Engineer: The target is an unannotated protein, or possibly one domain of it, from an unclassified Lentimonas.

Target: MSSASTYKTTTAPHRRSTPKPKEFTPTAANIQALREALSLSKAAFAREVGVSPASINNWEKKTGTLNIHPDSLKKLKRLYESKEQ

Starting nanobody, numbered sequentially: QVKLEESGGGSVQAGGSLRLSCAASGHIFSDGSMGWFRQVPGKEREGVARIHLSLGLTWYADSVRDRFTISQDNAKNTVYLQMNSLKLEDTAIYYCTLSRGGSSGSEDKVDVWGQGTQVTVSS

This is the structural model for those sequences.
């Protein structure tokens, strides 16, 4: 199978992808940056993510990657992707 | 150790534009932000704009929204503040900042400050 000429798909599919967004990692700084970029209060942001405002307060005070319920993380990622517009 | 070096300040007539630049050296924060505060002598520093270095998320103070744009070079170590439709009230010393926490209103969360560059808007 030494068919260098029929070898393929190294021709990258033309994903004229939008600039590749960085993966959203749920850290305090990233969550705060997202909330601020959306111009949302903590209460409004909590509603969009499906958590209490107290959860937003706690998240923004912690260090490292947060342990966030998968449903909430999915909503955070969707909110981040919506800013990609 | 991180150093920030601002450039692009100066004098401009009201309604005009300026572009500030800030180059960072010696730093890597995966969730850090760079941005700008400004200070009128005798008053508190206030946040102007910030950009999250890895996510590209931006924040602006209400007083500059729609007139100022923060962006970063593909190199990620340089940010720019494009200031359009400048007003007399924009006259201040502008400080480039770097922070891990990204708080819009809290200078206490800034980890590194630049030396400041003067922007003077005249009529």
């Amino acid at each position: 199978m030494s068919s260098a000429s029929t070898y393929k798909t190294t021709t990258a599919p033309h994903r004229r992808s939008t600039p590749k967004p960085k993966e959203f990692t749920p850290t305090a700084a990233n969550i705060q940056a997202l909330r601020e970029a959306l111009s949302l209060s903590k209460a409004a942001f909590a509603r969009e993510v499906g958590v209490s405002p107290a959860s937003i307060n706690n998240w923004e005070k912690k260090t490292g990657t947060l342990n966030i319920h998968p449903d909430s993380l999915k909503k955070l990622k969707r909110l981040y992707e919506s800013k990609e517009q | 150790q991180v150093k920030l070096e601002e450039s692009g300040g100066g004098s401009v007539q009201a309604g005009g534009s300026l572009r500030l630049s800030c180059a960072a050296s010696g730093h890597i924060f995966s969730d850090g932000s760079m941005g700008w505060f400004r200070q009128v002598p005798g008053k508190e520093r206030e946040g102007v704009a910030r950009i999250h270095l890895s996510l590209g998320l931006t924040w602006y103070a209400d007083s500059v929204r729609d007139r100022f744009t923060i962006s970063q070079d593909n190199a990620k170590n340089t940010v720019y503040l494009q200031m359009n439709s400048l007003k007399l009230e924009d006259t201040a010393i502008y400080y480039c900042t770097l922070s891990r926490g990204g708080s819009s209103g809290s200078e206490d969360k800034v980890d590194v400050w630049g030396q400041g560059t003067q922007v003077t808007v005249s009529s």

Analyst: Every structure and binding effect here is a model's best guess, computed rather than measured.

Engineer: Is D31->E with S54->I, L57->A and G101->R expected to increase the nanobody's affinity?

Analyst: No, a large decrease is expected, with no reliable placement on the target. In CDR2, L57 originally rests against the target's A33, L34, A37, Y80 and K83. Alanine would probably leave that largely hydrophobic patch uncovered, though any of the four mutations could contribute.

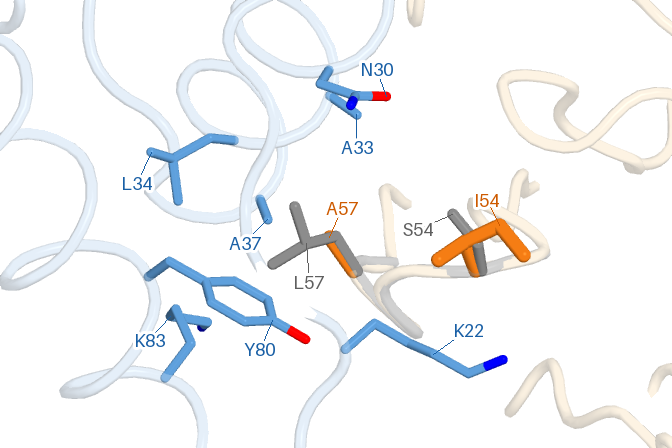
L57->A and S54->I overlaid on the earlier pose near target K22, A33 and Y80, with old side chains gray, new ones orange and target residues blue. In every panel, a dashed line is a polar contact in that particular model; the discussion ignores those that don't recur across predictions.

Engineer: Would H52->R help or hurt?

Analyst: It is predicted to help. Like histidine, this CDR2 arginine hydrogen-bonds to target N30 and touches A33, but it also reaches A29, plausibly through its greater length. The pose shifts, and binder L57 loses target K83. This becomes the template, the design that further mutations build on.

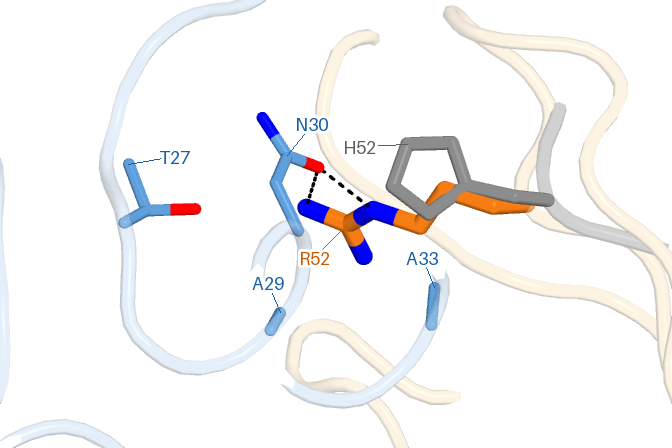
H52->R beside target A29, N30 and A33.

Engineer: Is G102->R an upgrade or a downgrade?

Analyst: A large predicted downgrade. This CDR3 glycine only grazes target A29, yet arginine leaves the pose uncertain. The loop may need glycine's small size or backbone freedom.

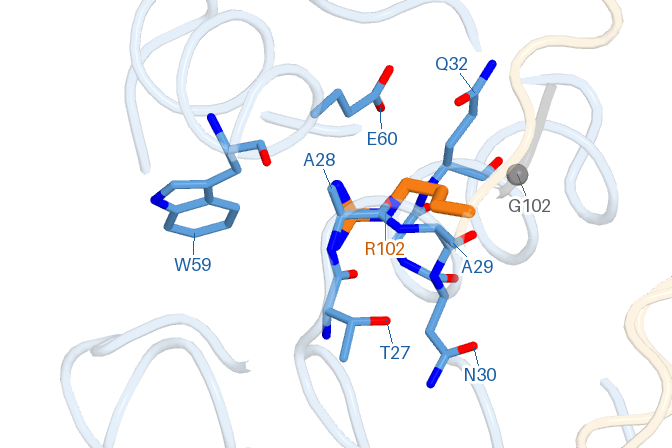
G102->R overlaid on the earlier pose near target A29 and Q32.

Engineer: Does S54->N with L55->F, S103->T and S104->P disrupt association?

Analyst: Yes, severely in the prediction, which finds no dependable complex. The serines make only glancing contact, while CDR2's L55 nestles against target F24, N30 and Y80. Phenylalanine might crowd that site, but its effect isn't isolated.

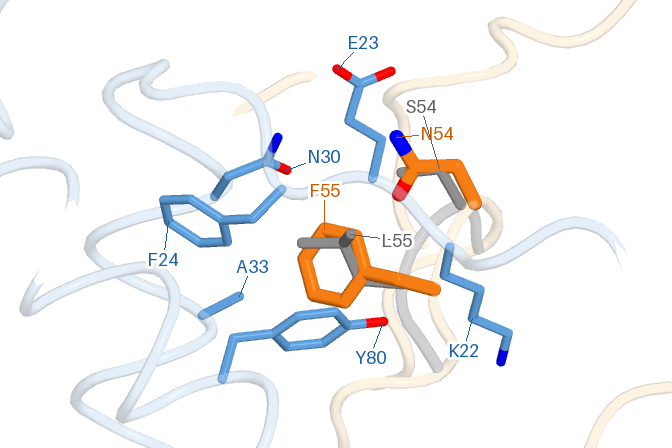
L55->F and S54->N overlaid on the earlier pose near target F24, N30 and Y80.

Engineer: Is the L57->F variant a stronger or weaker binder than the template?

Analyst: Much weaker, as modelled. Leucine fits against target A33, L34, A37 and Y80, whereas phenylalanine yields no trustworthy pose. Both are hydrophobic, so the rigid ring's shape is the likely problem.

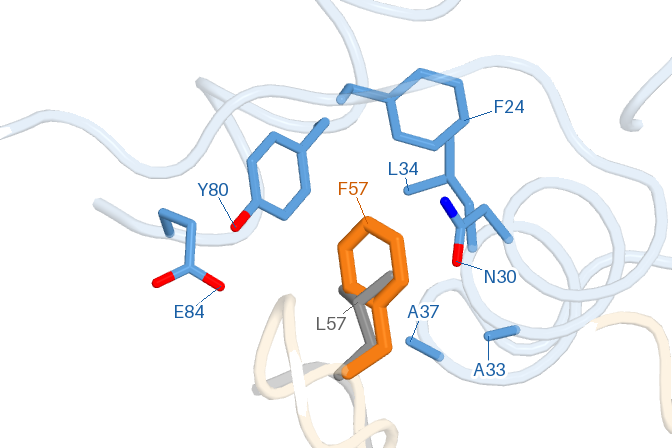
L57->F overlaid on the earlier pose near target A33, L34, A37 and Y80.

Engineer: Should R52->F with S99->T, R100->S and S106->T raise affinity?

Analyst: No, a steep drop is expected, with no settled pose. Phenylalanine cannot replace arginine's hydrogen bond to target N30, which may matter. The three CDR3 residues lack steady target contacts but could influence loop shape.

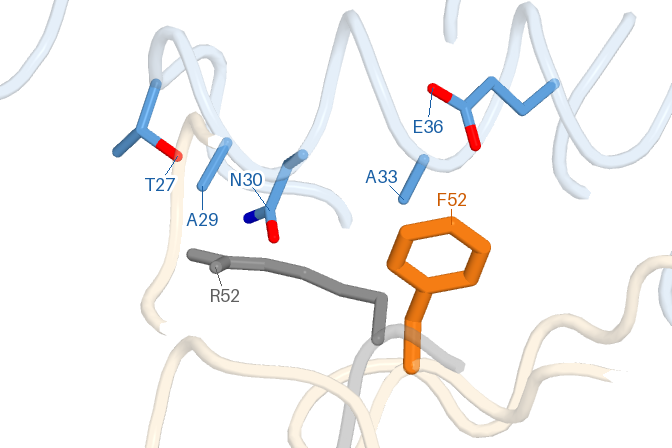
R52->F beside target A29, N30 and A33.

Engineer: Would W59->K help or hurt?

Analyst: It is predicted to hurt badly. CDR2's W59 lies against target E36. Lysine might seem a natural partner for glutamate, but no convincing complex emerges. The broad ring may supply packing or loop support that a charge cannot.

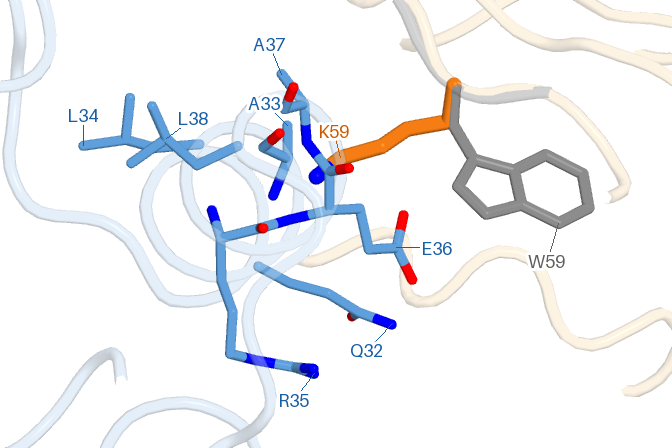
W59->K overlaid on the earlier pose near target E36 and A37.

Engineer: Is L55->Y with L57->W, G101->W and G102->Q an upgrade or a downgrade?

Analyst: A major computed downgrade, without a credible pose. Both leucines that meet target Y80 become aromatic, and both glycines beside target A29 acquire side chains. Crowding is plausible, though its source is unclear.

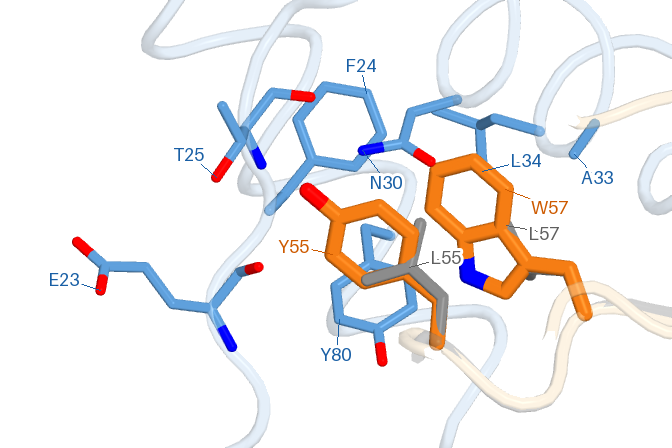
L57->W and L55->Y overlaid on the earlier pose near target F24, L34 and Y80.

Engineer: Does R52->L with L55->F, T58->N and R100->I disrupt association?

Analyst: Yes, the model predicts heavy disruption and cannot place the binder reliably. Position 52 gives up the polar group that bonds to target N30, and position 55 presents a ring to target F24 and Y80. Either could be costly, and the other mutations aren't excluded.

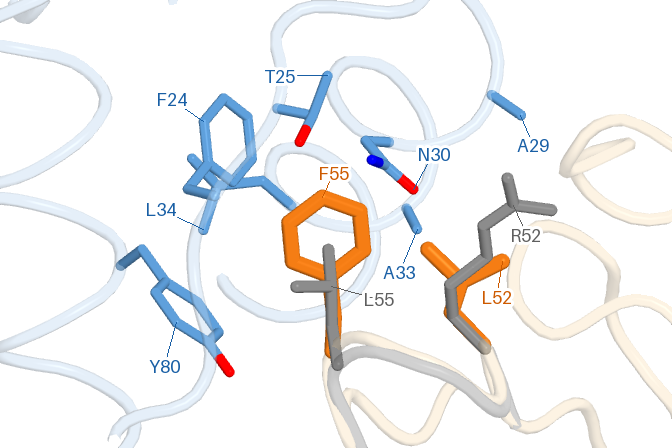
L55->F and R52->L overlaid on the earlier pose near target F24, N30 and Y80.

Engineer: Does S104->L make a stronger or weaker binder?

Analyst: A stronger one, by prediction. In the template, this CDR3 serine only brushes target Q32 and E36. Leucine packs against target A33 and makes a backbone hydrogen bond to E36. Binder G105 gains such a bond too, and L57 regains target K83. Better packing and backbone bonding apparently outweigh the loss of binder R50's salt bridge to E36. This is the new template.

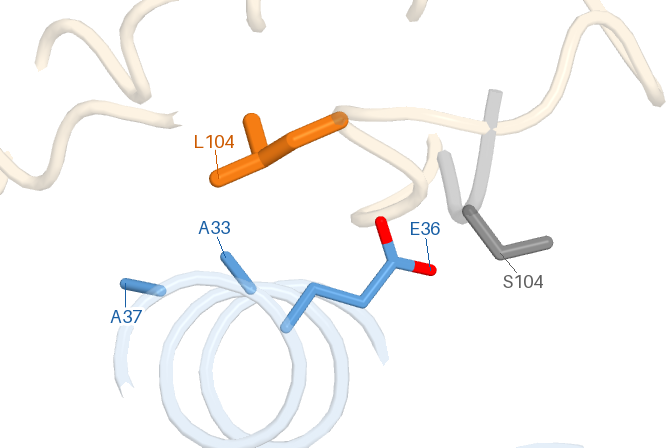
S104->L beside target A33, E36 and A37, with the old binder overlaid on the new pose.

Engineer: Is D31->N expected to increase affinity?

Analyst: No, a large decrease is expected, and the pose becomes uncertain. This CDR1 aspartate has no steady target contact in the template, so contacts don't explain it.

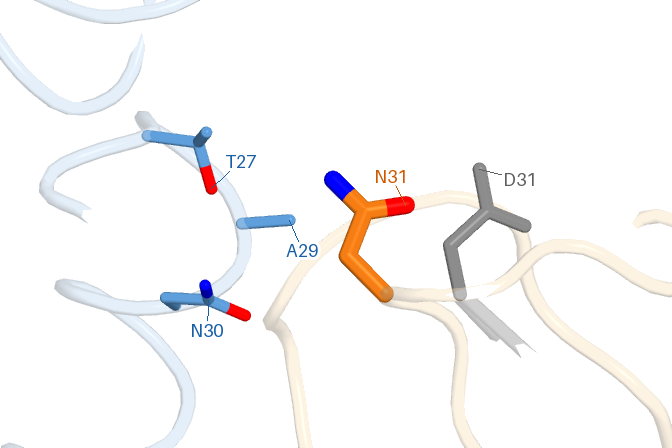
D31->N overlaid on the earlier pose near target T27, A29 and N30.

Engineer: Would S54->A with T58->Y, S103->L and S106->R help or hurt?

Analyst: Hurt greatly, the model suggests, leaving no dependable pose. All four binder residues sit at the interface's fringe, the last three near target E36 or A37. Those three grow considerably, perhaps beyond the available room.

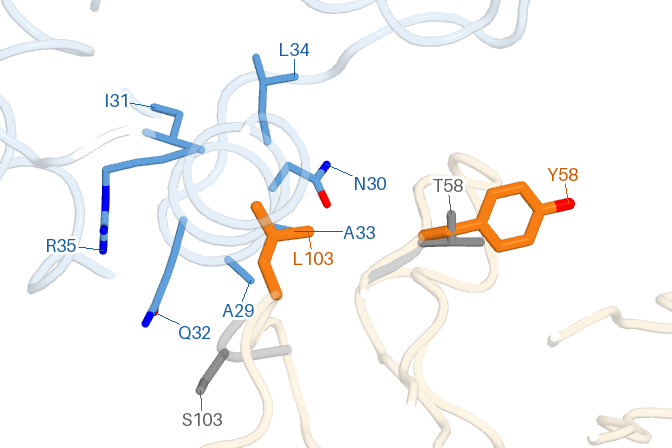
T58->Y and S103->L overlaid on the earlier pose near target Q32 and A33.

Engineer: Is S54->P an upgrade or a downgrade?

Analyst: A large predicted downgrade, with no clear binding position. Serine only skims target K22 and N30, so lost contacts explain little. Proline's backbone constraint may suit this template's CDR2 poorly.

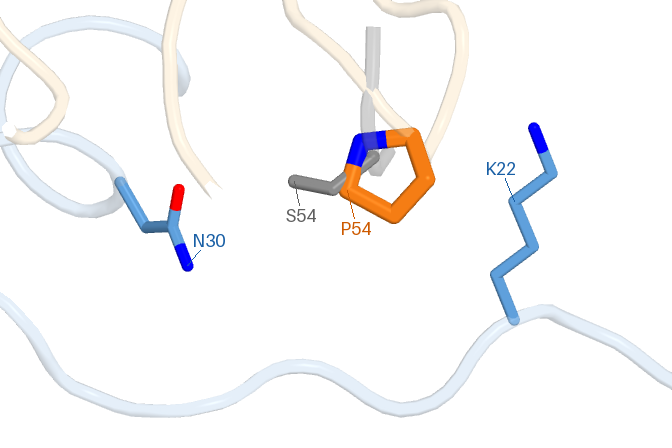
S54->P overlaid on the earlier pose near target K22 and N30.

Engineer: Does L57->M disrupt association?

Analyst: Yes, it is predicted to weaken, although a pose survives. Methionine keeps target A33, L34 and Y80 and adds N30, but loses A37 and K83. Leucine's branched shape seems to fill this patch better.

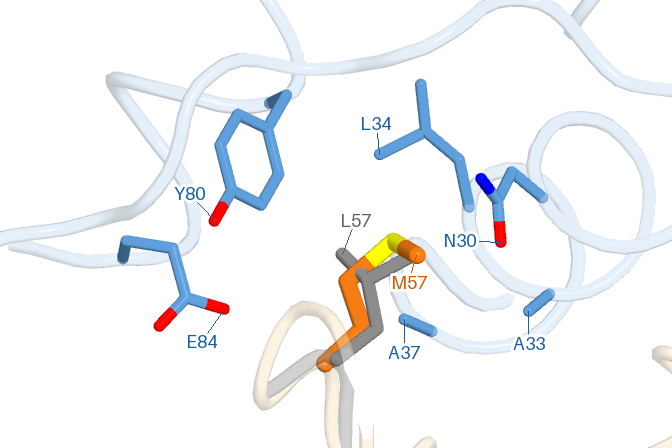
L57->M near target N30, A37 and Y80, with the old binder overlaid on the new pose.

Engineer: Is the G102->D variant stronger or weaker?

Analyst: Far weaker in the prediction, with no reliable pose. The glycine's backbone now hydrogen-bonds to the backbone of target A33. Since arginine also fares badly here, space or backbone geometry probably matters more than charge.

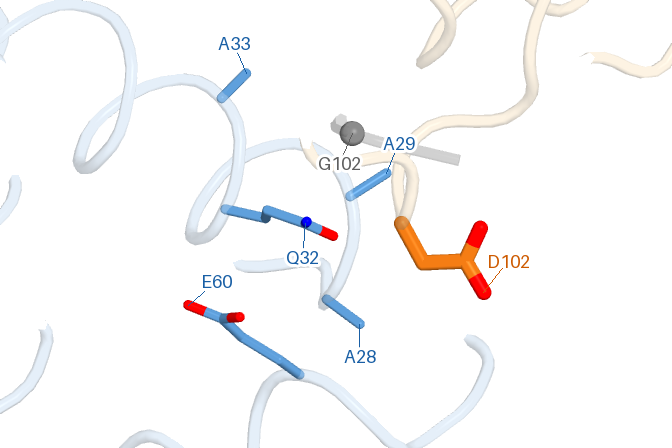
G102->D overlaid on the earlier pose near target A29, Q32 and A33.

Engineer: Is R52->Y with S54->P, G105->L and E107->D expected to increase affinity?

Analyst: Yes, an increase is expected, and this becomes the template. Y52 packs against target A29, N30 and A33, keeps the hydrogen bond to N30 and adds one to its backbone. Tyrosine offers both a ring and a polar group, which seems to suit that spot. L105 retains glycine's backbone bond to target E36 while adding packing there, and binder L104 now lies against E36 and A37.

P54 just grazes target K22, and D107 has no steady contact. No single mutation can take the credit, but the proline that fared badly alone is tolerated in this combination.

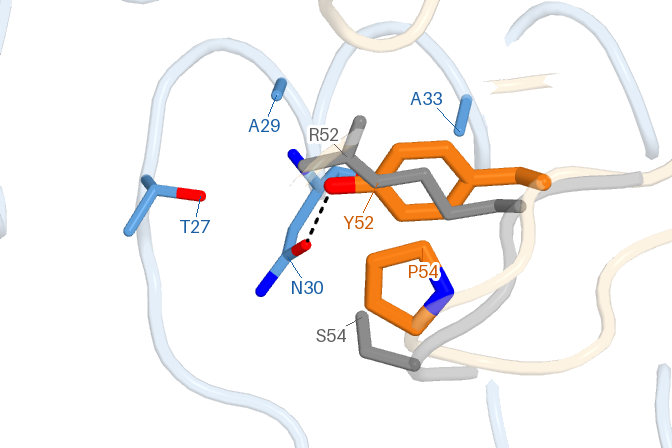
R52->Y and S54->P near target A29, N30 and A33.

Engineer: Would L55->Y help or hurt?

Analyst: It is predicted to hurt badly, leaving no credible pose. Leucine fits against target F24, N30 and Y80, with a backbone hydrogen bond to Y80. Every candidate with a ring here fares poorly, and this lone mutation suggests the site is too tight for one.

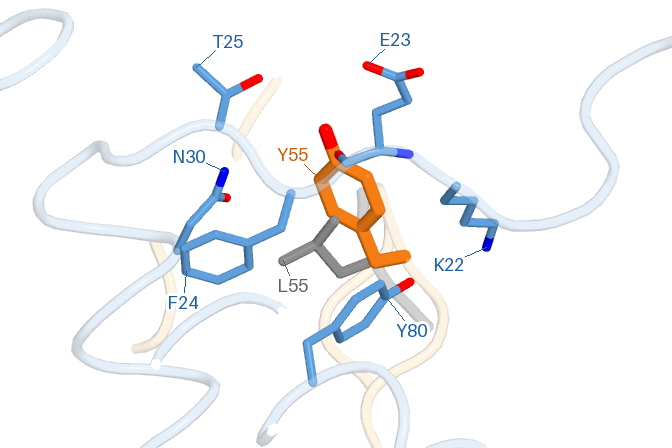
L55->Y overlaid on the earlier pose near target F24, N30 and Y80.

Engineer: On this template, is D31->N an upgrade or a downgrade?

Analyst: Neither; the prediction is a sideways move. Asparagine loses aspartate's contact with target A29, and binder Y52 loses its bond to the target's N30 backbone. This template may be more forgiving than the earlier one. D31 stays.

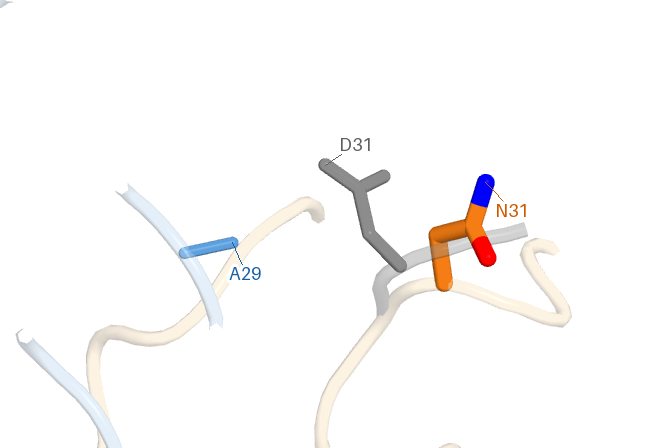
D31->N beside target A29.

Engineer: Which design is best overall?

Analyst: The one carrying H52->Y, S54->P, S104->L, G105->L and E107->D. It is predicted to bind far better than the start, with a confidently modelled interface.

Final sequence: QVKLEESGGGSVQAGGSLRLSCAASGHIFSDGSMGWFRQVPGKEREGVARIYLPLGLTWYADSVRDRFTISQDNAKNTVYLQMNSLKLEDTAIYYCTLSRGGSLLSDDKVDVWGQGTQVTVSS

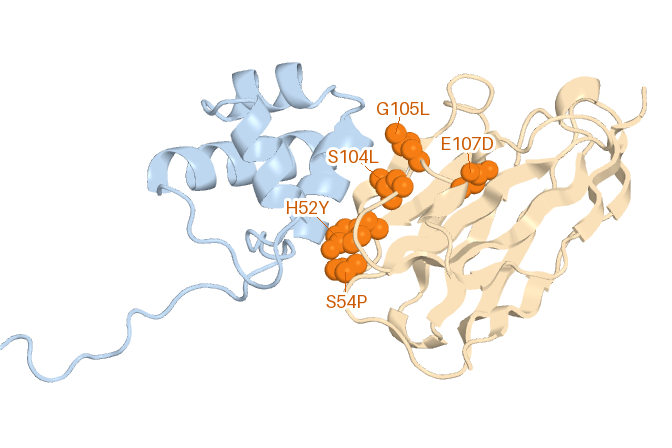
The final complex, with the target pale blue, the binder pale orange and side chains that differ from the start as orange spheres.

Engineer: What does this target want from a binder?

Analyst: The predictions favor close packing along the target's helical stretch from A29 to A37, extending to F24, Y80 and K83. On the binder, they favor leucines at 55 and 57, and a residue at 52 that both packs and hydrogen-bonds to target N30, with tyrosine in the best design. Leucine at 104, joined there by leucine at 105, covers target E36 and A37 while the backbone bonds to E36. Binder D31 adds a dispensable contact with target A29.

They disfavor rings at binder positions 55 and 57, methionine at 57, lysine replacing W59, and larger residues replacing G102. Mutations at 31 and 54 depend on the surrounding sequence and need judging afresh on each template.